Fitting an antibody to a thioredoxin surface

This site on thioredoxin from Streptosporangiales posed a mixed chemical problem. A strand and its adjoining loops lay among helices bearing both nonpolar and charged side chains, so a binder had to cover greasy surface without burying polar groups unpartnered.

Target sequence: MATIEVTEKNFNDIADKGIVLLDFWAEWCPPCKKFGPIFEQASDKHDDVTFGKIDTDAEQGLAQGFDITSIPTLMAIRDGIVVFAQAGAIPAPALEDLIRQVRALDMDAIRAELAEEMKQQQG

Starting antibody Fv: VH: QVQLVQSGAEVKKPGASVKVSCKAFGYWSSLHAFHWVRQAPGQGLEWVGWIIPLTGMINYAQKFQGRVTMTRDTSISTAYMELSRLRSDDTAVYYCARAPLIHQDMKIWGQGTMVTVSS VL: DIQMTQSPSSVSASVGDRVTIACRASESISNNLNWYQQRPGKAPQLLIYAASNLQSGVPSRFSGSGSGTDFTLTINSLQPEDFATYYCQQYQYLGITFGGGTKLEIK

Backbone model:
């Protein structure tokens, strides 16, 4: 089992560094049960990526904080920055392509762009 | 809030390439994608792909894989779509549209760019 | 790829009528479906997101319903400005698919 349970208590420790994928799910959600095995199988192939599952019924604060209104939702975080999020079940080839693209990100360029956006917003 | 303004109409020969621009006035939000959607005369909407401006991440429709390149220049808040090896059935209006990532709901659309491919 | 089939391809109706437009996905997409209106010569406009949520500024005579494979857009008490083409769009996977469109014409 390479996936981990993510809660409000451990979220910040998990999300602060590296590549983290989050599966927002619930027990009543049939598409979530289709996506869960895909997510878990990917976790066995990517030791450098943290695969976290967030039970939205148990973790309503996290779901509200990320404005999760549809499940499953897949979110990717790299070095503490959310770089991708989309509702829906993602097929295995698309998940592998997403992971490849997250690994290829230029995080220095992203951080510079975010800093520039913040300066322009502050005026 | 956000407005998308696209480059002007293009007339191209078969085999050429076209590059359409889409300039955003307002924020490049970190959690949005810019989509390219085309519409041939009298036809429906056809998705070409998306790019996330913050990260440069892309996803292209299978039909266009190998012929389309989506880029952006964040310094001038502009996204680009380049389509190569043009053929007559690429004649269409090409729209850019911005969507929040969660629902990919395209809330803001550019005015469209007519690309005509003829011999 | 997920195929989206809209029906009917066109419909004629009068001002004041109720119209229902159907969209069927080739496999379950949960509620991951958006609806758009396109008036002639204009860019599309978002009407409904996530199957049933009305976009801000869209009149309440529009409603969406459905989940899984079968979805509907309903327009109650048609107005003259509602004569347009309507598209559904899925986002269940990373890629996007539009339905073929339903043209709503004045009778």
């Amino acid at each position: 089992m390479a996936t981990i349970e993510v809660t409000e208590k451990n979220f910040n420790d998990i999300a602060d560094k590296g590549i983290v994928l989050l599966d927002f799910w619930a027990e009543w959600c049939p598409p979530c049960k289709k996506f869960g095995p895909i997510f878990e199988q990917a976790s066995d192939k990517h030791d450098d990526v943290t695969f976290g599952k967030i039970d939205t019924d148990a973790e309503q604060g996290l779901a509200q904080g990320f404005d999760i209104t549809s499940i499953p939702t897949l979110m990717a975080i790299r070095d503490g920055i959310v770089v991708f999020a989309q509702a829906g079940a993602i097929p295995a080839p698309a998940l592998e392509d997403l992971i490849r693209q997250v690994r290829a990100l230029d995080m220095d360029a992203i951080r510079a762009e975010l800093a520039e956006e913040m300066k322009q917003q502050q005026g | 809030q956000v407005q998308l303004v696209q480059s002007g109409a293009e007339v191209k020969k078969p085999g050429a390439s076209v590059k359409v621009s889409c300039k955003a006035f307002g924020y490049w939000s970190s959690l949005h994608a810019f989509h390219w959607v085309r519409q041939a005369p009298g036809q429906g909407l056809e998705w070409v792909g998306w790019i996330i401006p913050l990260t440069g991440m892309i996803n292209y429709a299978q039909k266009f894989q190998g012929r389309v390149t989506m880029t952006r220049d964040t310094s001038i808040s502009t996204a680009y779509m380049e389509l190569s090896r043009l053929r007559s059935d690429d004649t269409a209006v090409y729209y850019c549209a911005r969507a929040p990532l969660i629902h990919q709901d395209m809330k803001i659309w550019g005015q469209g760019t007519m690309v005509t491919v003829s011999s | 790829d997920i195929q989206m089939t809209q029906s009917p391809s066109s419909v004629s109706a009068s001002v004041g009528d109720r119209v229902t437009i159907a969209c069927r996905a080739s496999e379950s997409i949960s509620n991951n479906l958006n609806w758009y209106q396109q008036r002639p010569g204009k860019a599309p406009q978002l009407l409904i997101y996530a199957a049933s949520n009305l976009q801000s500024g869209v009149p309440s005579r529009f409603s969406g319903s459905g989940s899984g494979t079968d979805f509907t857009l309903t327009i109650n008490s048609l107005q003259p400005e509602d004569f347009a083409t309507y598209y559904c769009q899925q986002y269940q996977y990373l890629g996007i698919t539009f339905g073929g469109g339903t043209k709503l014409e004045i009778k």

All structures and outcomes here were predicted by computation, and none was measured. The prefixes H: and L: mark the binder's heavy and light chains, unprefixed residues belong to the target, and numbering is sequential along each chain.

The first variant made the change H:I102G in CDR-H3, where isoleucine lay against Ala85 and shared a backbone hydrogen bond with Ala87. It ranked far higher than the start and became the working design. Glycine paired with the backbones of both alanines, probably because removing the side chain let the loop approach the strand.

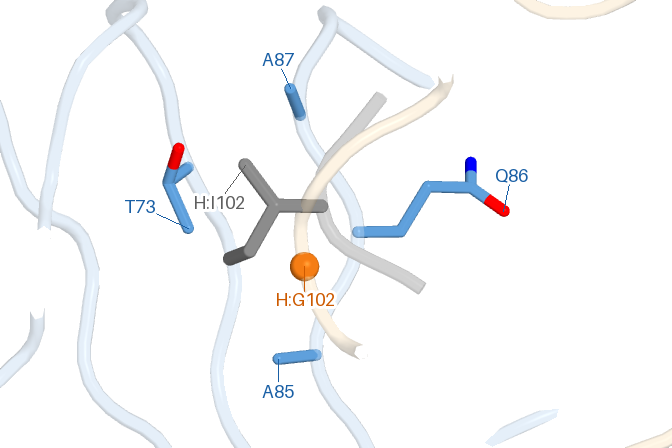
H:I102G beside Ala85 and Ala87, with the old side chain gray, the new orange and target residues blue. Only one of the repeated predictions is pictured each time, with dashes for its possible hydrogen bonds; a bond that most other predictions lack is treated as absent in the text.

L:Q92R replaced a CDR-L3 glutamine that touched Pro31 and paired with the Ala89 backbone. This variant scored far below the working design. It could not be placed reliably on the target, so no contacts explained the drop.

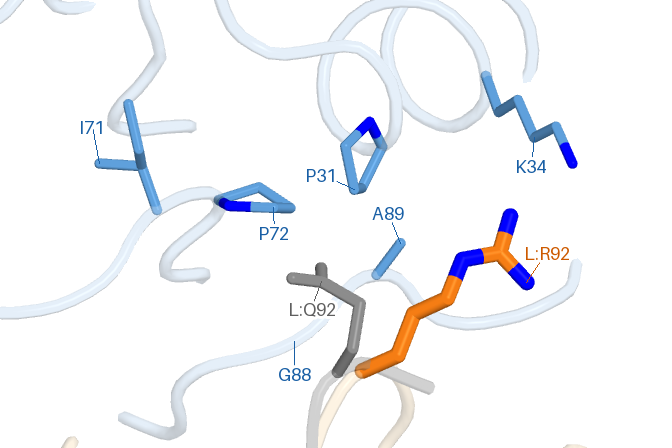
L:Q92R with Pro31, Lys34 and Ala89.

In CDR-L1, L:N32L removed an asparagine hydrogen-bonded to Ser70. The change was computed to be unfavorable. Leucine rested against Ser70, where its nonpolar bulk may have been a poor neighbor for the hydroxyl.

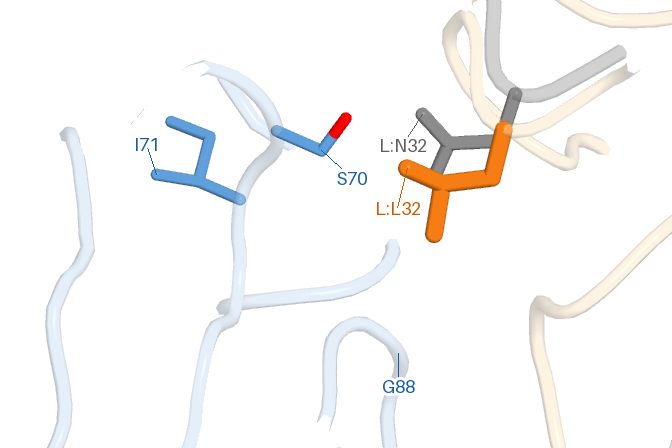
L:N32L near Ser70 and Ile71.

H:W28T + H:S30T + H:M57I + L:Q92L altered both chains. H:Trp28 had grazed Glu113 and Glu117, H:Ser30 had bonded to Glu117, and L:Gln92 to Ala89, while H:Met57 of CDR-H2 lay among Phe84, Leu98, Gln101, Val102 and Leu105. The variant ranked about level and was not kept. Those hydrogen bonds disappeared, but isoleucine retained the methionine's partners except Val102.

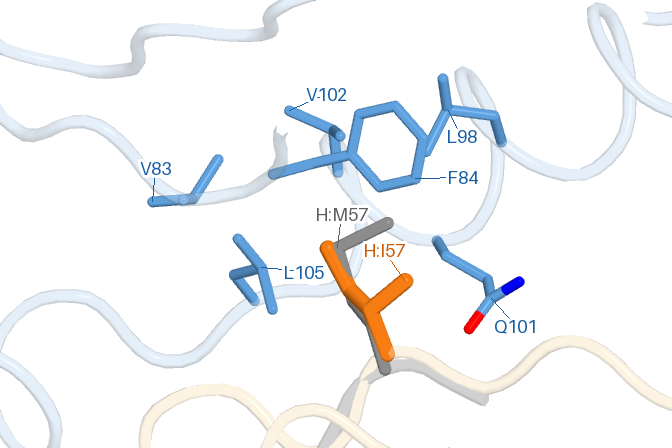
H:M57I among Phe84, Leu98, Val102 and Leu105.

H:M57V shortened that same methionine on its own. The result was expected to be a weaker binder. Valine reached only Gln101, suggesting that it was too short to cover the nonpolar patch between strand and helix.

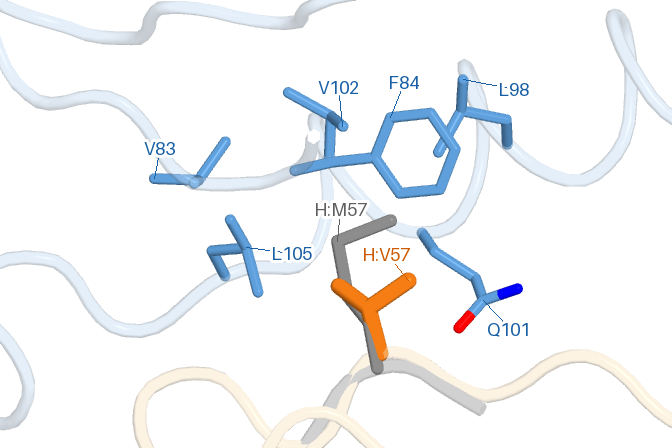
H:M57V with Phe84, Leu98 and Gln101.

L:L94G removed a CDR-L3 leucine that leaned on Pro91. It scored above the working design and was carried forward. Glycine formed a backbone hydrogen bond with Ala89, perhaps because its flexibility let the main chain turn toward the target loop.

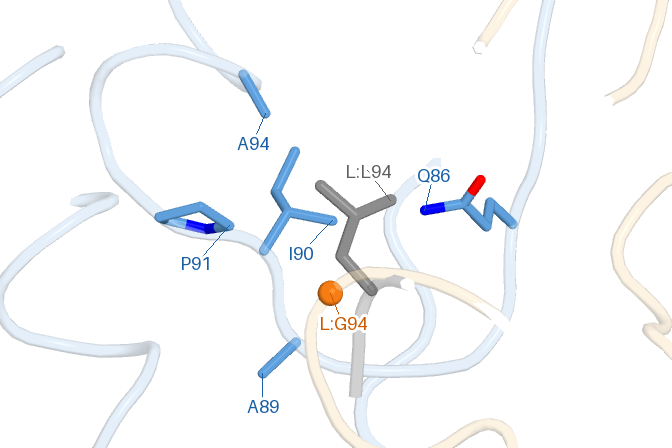
L:L94G beside Ala89 and Pro91.

In H:W28R + H:S29H + H:T55Q + H:I58S, the first two original residues had skimmed Glu117, H:Thr55 had touched Val83 and Ile110, and H:Ile58 had held Gln101 by packing and a backbone hydrogen bond. The variant ranked far lower. Arginine gained a salt bridge to Glu113 and glutamine bonded to the Val83 backbone, but serine lost Gln101 and H:Met57 left Phe84. Disturbed CDR-H2 packing was a plausible cause, though no change was isolated.

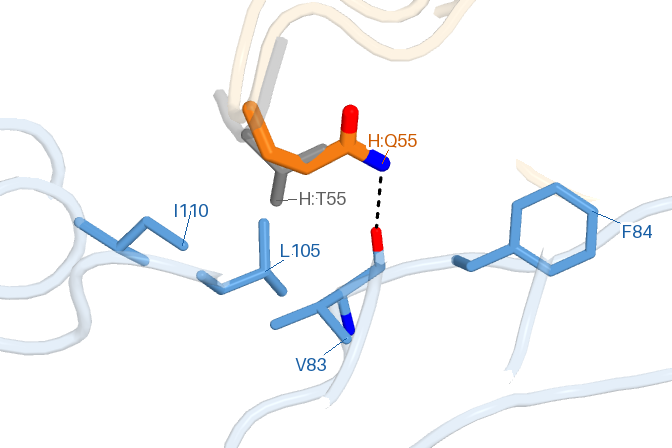
H:T55Q near Val83, Leu105 and Ile110.

H:H103Y exchanged a CDR-H3 histidine that touched Thr69 and hydrogen-bonded to both the backbone and side chain of Asp67. It was computed to be unfavorable. Tyrosine contacted both residues and kept the backbone bond, so losing the bond to the carboxylate was the likely cost.

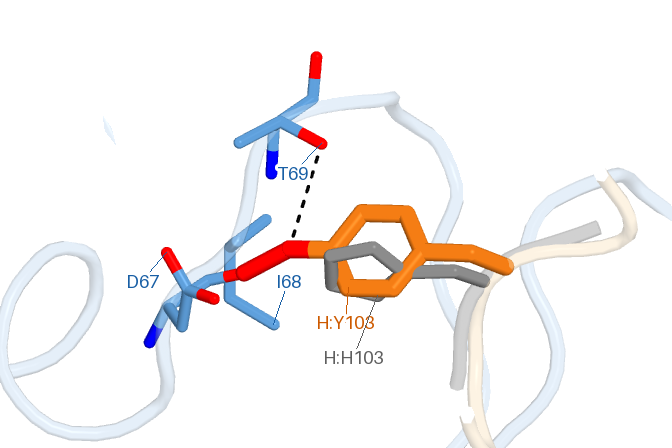
H:H103Y beside Asp67 and Thr69.

Next came H:S29F + H:I58T + H:L101M + L:Q92A. The serine had brushed Glu117 and the leucine Val82 and Ala85, while isoleucine engaged Gln101 and glutamine Pro31 and Ala89. The variant scored about the same, and the working design stayed. Threonine and alanine preserved the backbone bonds to Gln101 and Ala89, which may explain the tolerance, and the other two positions remained peripheral.

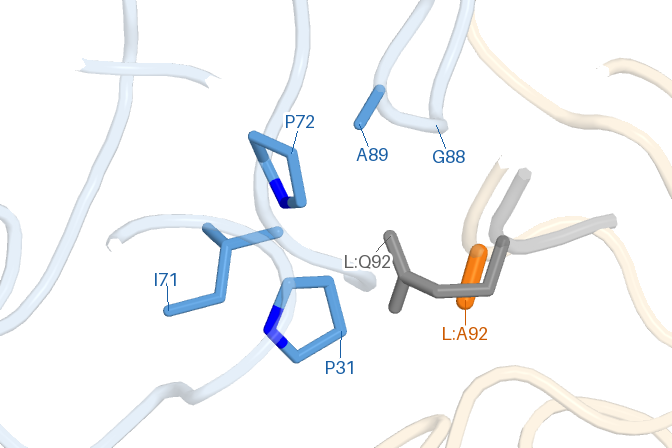
L:Q92A with Pro31 and Ala89.

H:S30T + H:M57W + L:A50P + L:Y91T replaced the serine at Glu117, the methionine on the nonpolar patch, a CDR-L2 alanine without a stable partner, and a CDR-L3 tyrosine that bonded to Ser70 and covered Ala87. It was expected to be a much weaker binder. H:Thr30 and H:Trp57 kept the existing partners and proline reached Thr69, but L:Thr91 lost Ser70 and H:Trp50 released Gln86. Those losses may have outweighed the gains.

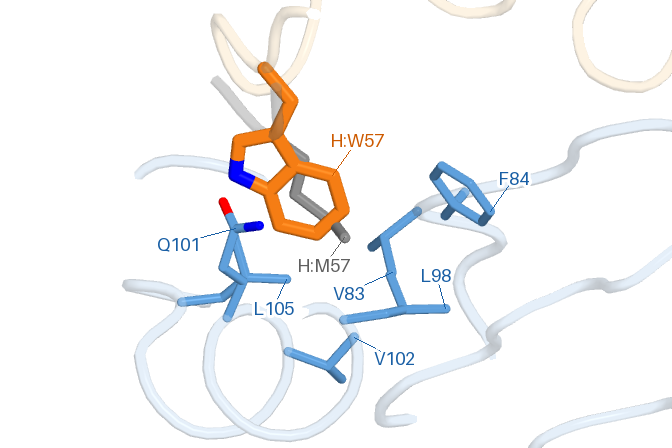
H:M57W among Phe84, Leu98, Gln101 and Leu105.

H:W28F + H:G102L + H:H103D + L:Y91R changed the peripheral tryptophan along with the residues bonded to Ala85, Asp67 and Ser70. It scored far below the working design. Leucine lost the Ala85 backbone bond, arginine only skimmed Ser70 and Ala87, and phenylalanine and aspartate made no lasting contact. Crowding at the strand and repulsion from Asp67 could both have contributed.

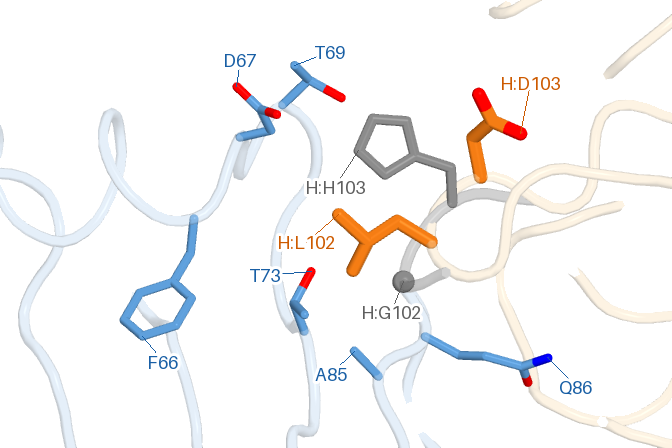
H:G102L + H:H103D near Asp67, Thr69 and Ala85.

H:S30D + H:I58F + L:S28M + L:Y93F involved the heavy-chain partners of Glu117 and Gln101, a light-chain serine grazing Pro31, and a tyrosine lying against Pro31, Lys34 and Ala89. The ranking hardly moved, and the variant was set aside. Aspartate put negative charge near Glu117, methionine reached Pro30, and both phenylalanines maintained the earlier contacts. Gains and costs possibly cancelled.

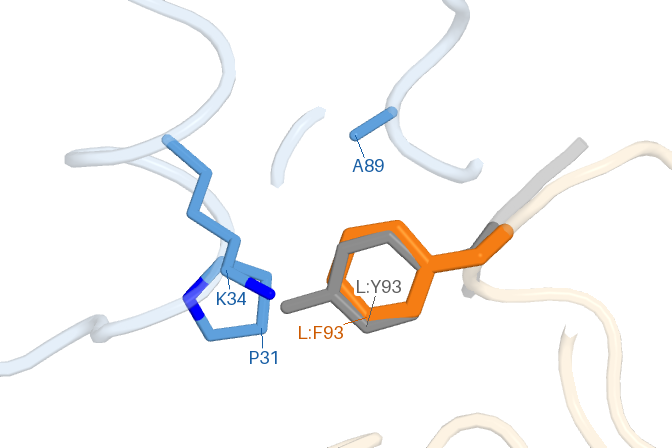
L:Y93F with Pro31, Lys34 and Ala89.

L:N32T returned to the asparagine bonded to Ser70. It was computed to be roughly neutral and was not adopted. Threonine scarcely reached Ser70, but neighboring L:Asn31 bonded to that serine and to the Thr69 backbone, apparently compensating in a way not seen with leucine.

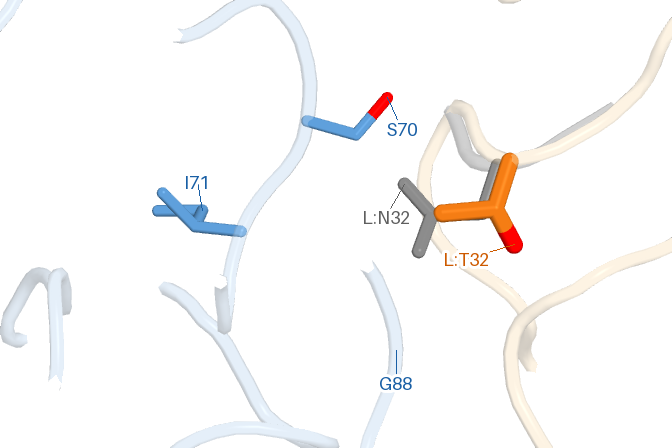
L:N32T near Ser70 and Ile71.

L:Q92L, now alone, replaced the glutamine on Pro31, whose side chain and backbone by then both bonded to the Ala89 backbone. It ranked lower. Leucine lost the side-chain bond, and heavy-chain packing at Gln86, Leu98 and Gln101 loosened. The amide probably helped, although leucine and alanine had each been tolerated alongside other changes.

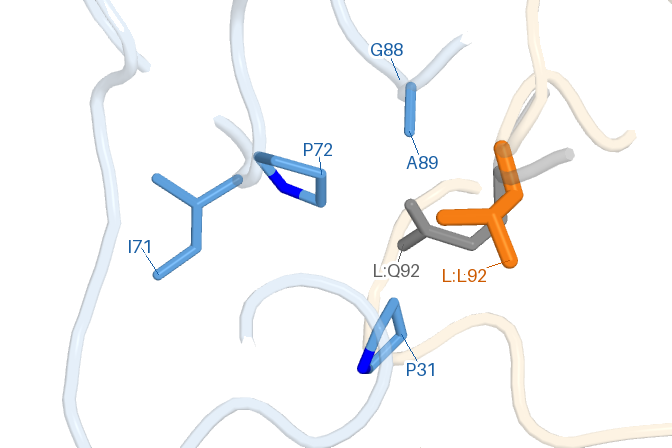
L:Q92L beside Pro31 and Ala89.

H:W28T + H:F34I + H:I58T + L:Y93F replaced the tryptophan skimming Glu113 and Glu117, a CDR-H1 phenylalanine with no regular target contact, the isoleucine at Gln101, and the tyrosine on Pro31, Lys34 and Ala89. It was expected to be a stronger binder and became the working design. H:Thr58 kept its backbone bond and L:Phe93 its packing, H:Thr28 and H:Ile34 made little or no contact, and L:Asn32 lost its bond to Ser70. These contacts did not explain the gain, and no single change could be credited.

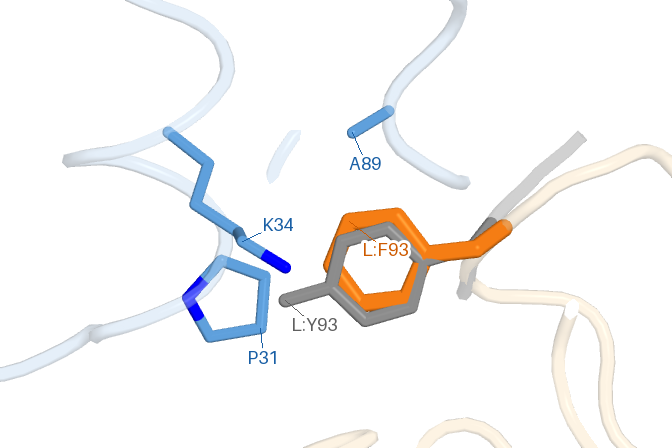
L:Y93F near Pro31, Lys34 and Ala89.

H:T55W enlarged the CDR-H2 threonine that sat against Val83 and Ile110. It ranked far lower. Tryptophan bonded to the Val83 backbone and reached Gln101 and Leu105, but H:Met57 lost Val102, H:Asn59 lost its bond to Gln86, and L:Gln92 its backbone pairing with Ala89. The large ring probably shifted the wider interface.

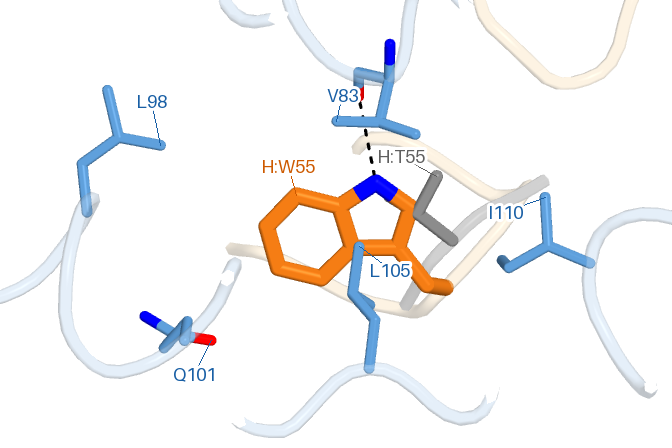
H:T55W among Val83, Gln101, Leu105 and Ile110.

The best design carried H:W28T + H:F34I + H:I58T + H:I102G + L:Y93F + L:L94G. It ranked far higher than the start, with a confidently predicted interface.

Its sequence: VH: QVQLVQSGAEVKKPGASVKVSCKAFGYTSSLHAIHWVRQAPGQGLEWVGWIIPLTGMTNYAQKFQGRVTMTRDTSISTAYMELSRLRSDDTAVYYCARAPLGHQDMKIWGQGTMVTVSS VL: DIQMTQSPSSVSASVGDRVTIACRASESISNNLNWYQQRPGKAPQLLIYAASNLQSGVPSRFSGSGSGTDFTLTINSLQPEDFATYYCQQYQFGGITFGGGTKLEIK

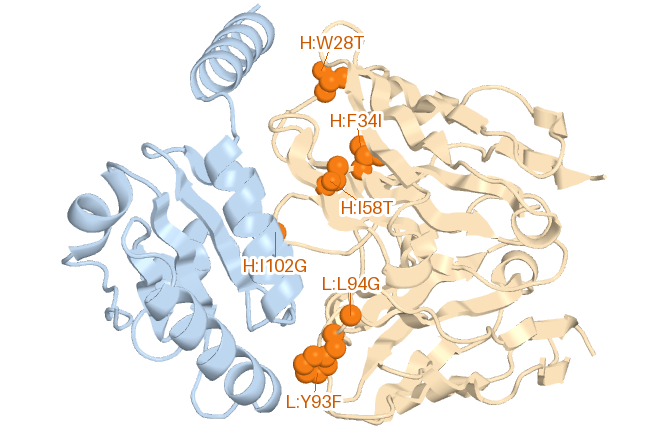
The whole final complex, with the target pale blue, the binder pale orange and side chains that differ from the start as orange spheres.

For this target, the predictions favored close backbone pairing, above all glycine at H:102 against Ala85 and Ala87. Glycine was also preferred to leucine at L:94, though its bond to Ala89 was not evident in the final model. The nonpolar surface suited a long side chain such as H:Met57, supported by H:Trp50 and H:Ile52 on Phe84 and by H:Leu54 and compact H:Thr55 on Ile110. The target's loops were best matched by hydrogen-bonding side chains, with H:His103 at Asp67, L:Gln92 at Ala89 and, less certainly, L:Tyr91 at Ser70, while either phenylalanine or tyrosine served at L:93.

The predictions disfavored bulk at H:55 and H:102, valine at H:57, tyrosine at H:103, leucine at L:32, and leucine or especially arginine at L:92. New contacts from a larger side chain were generally a poor trade when established ones were lost.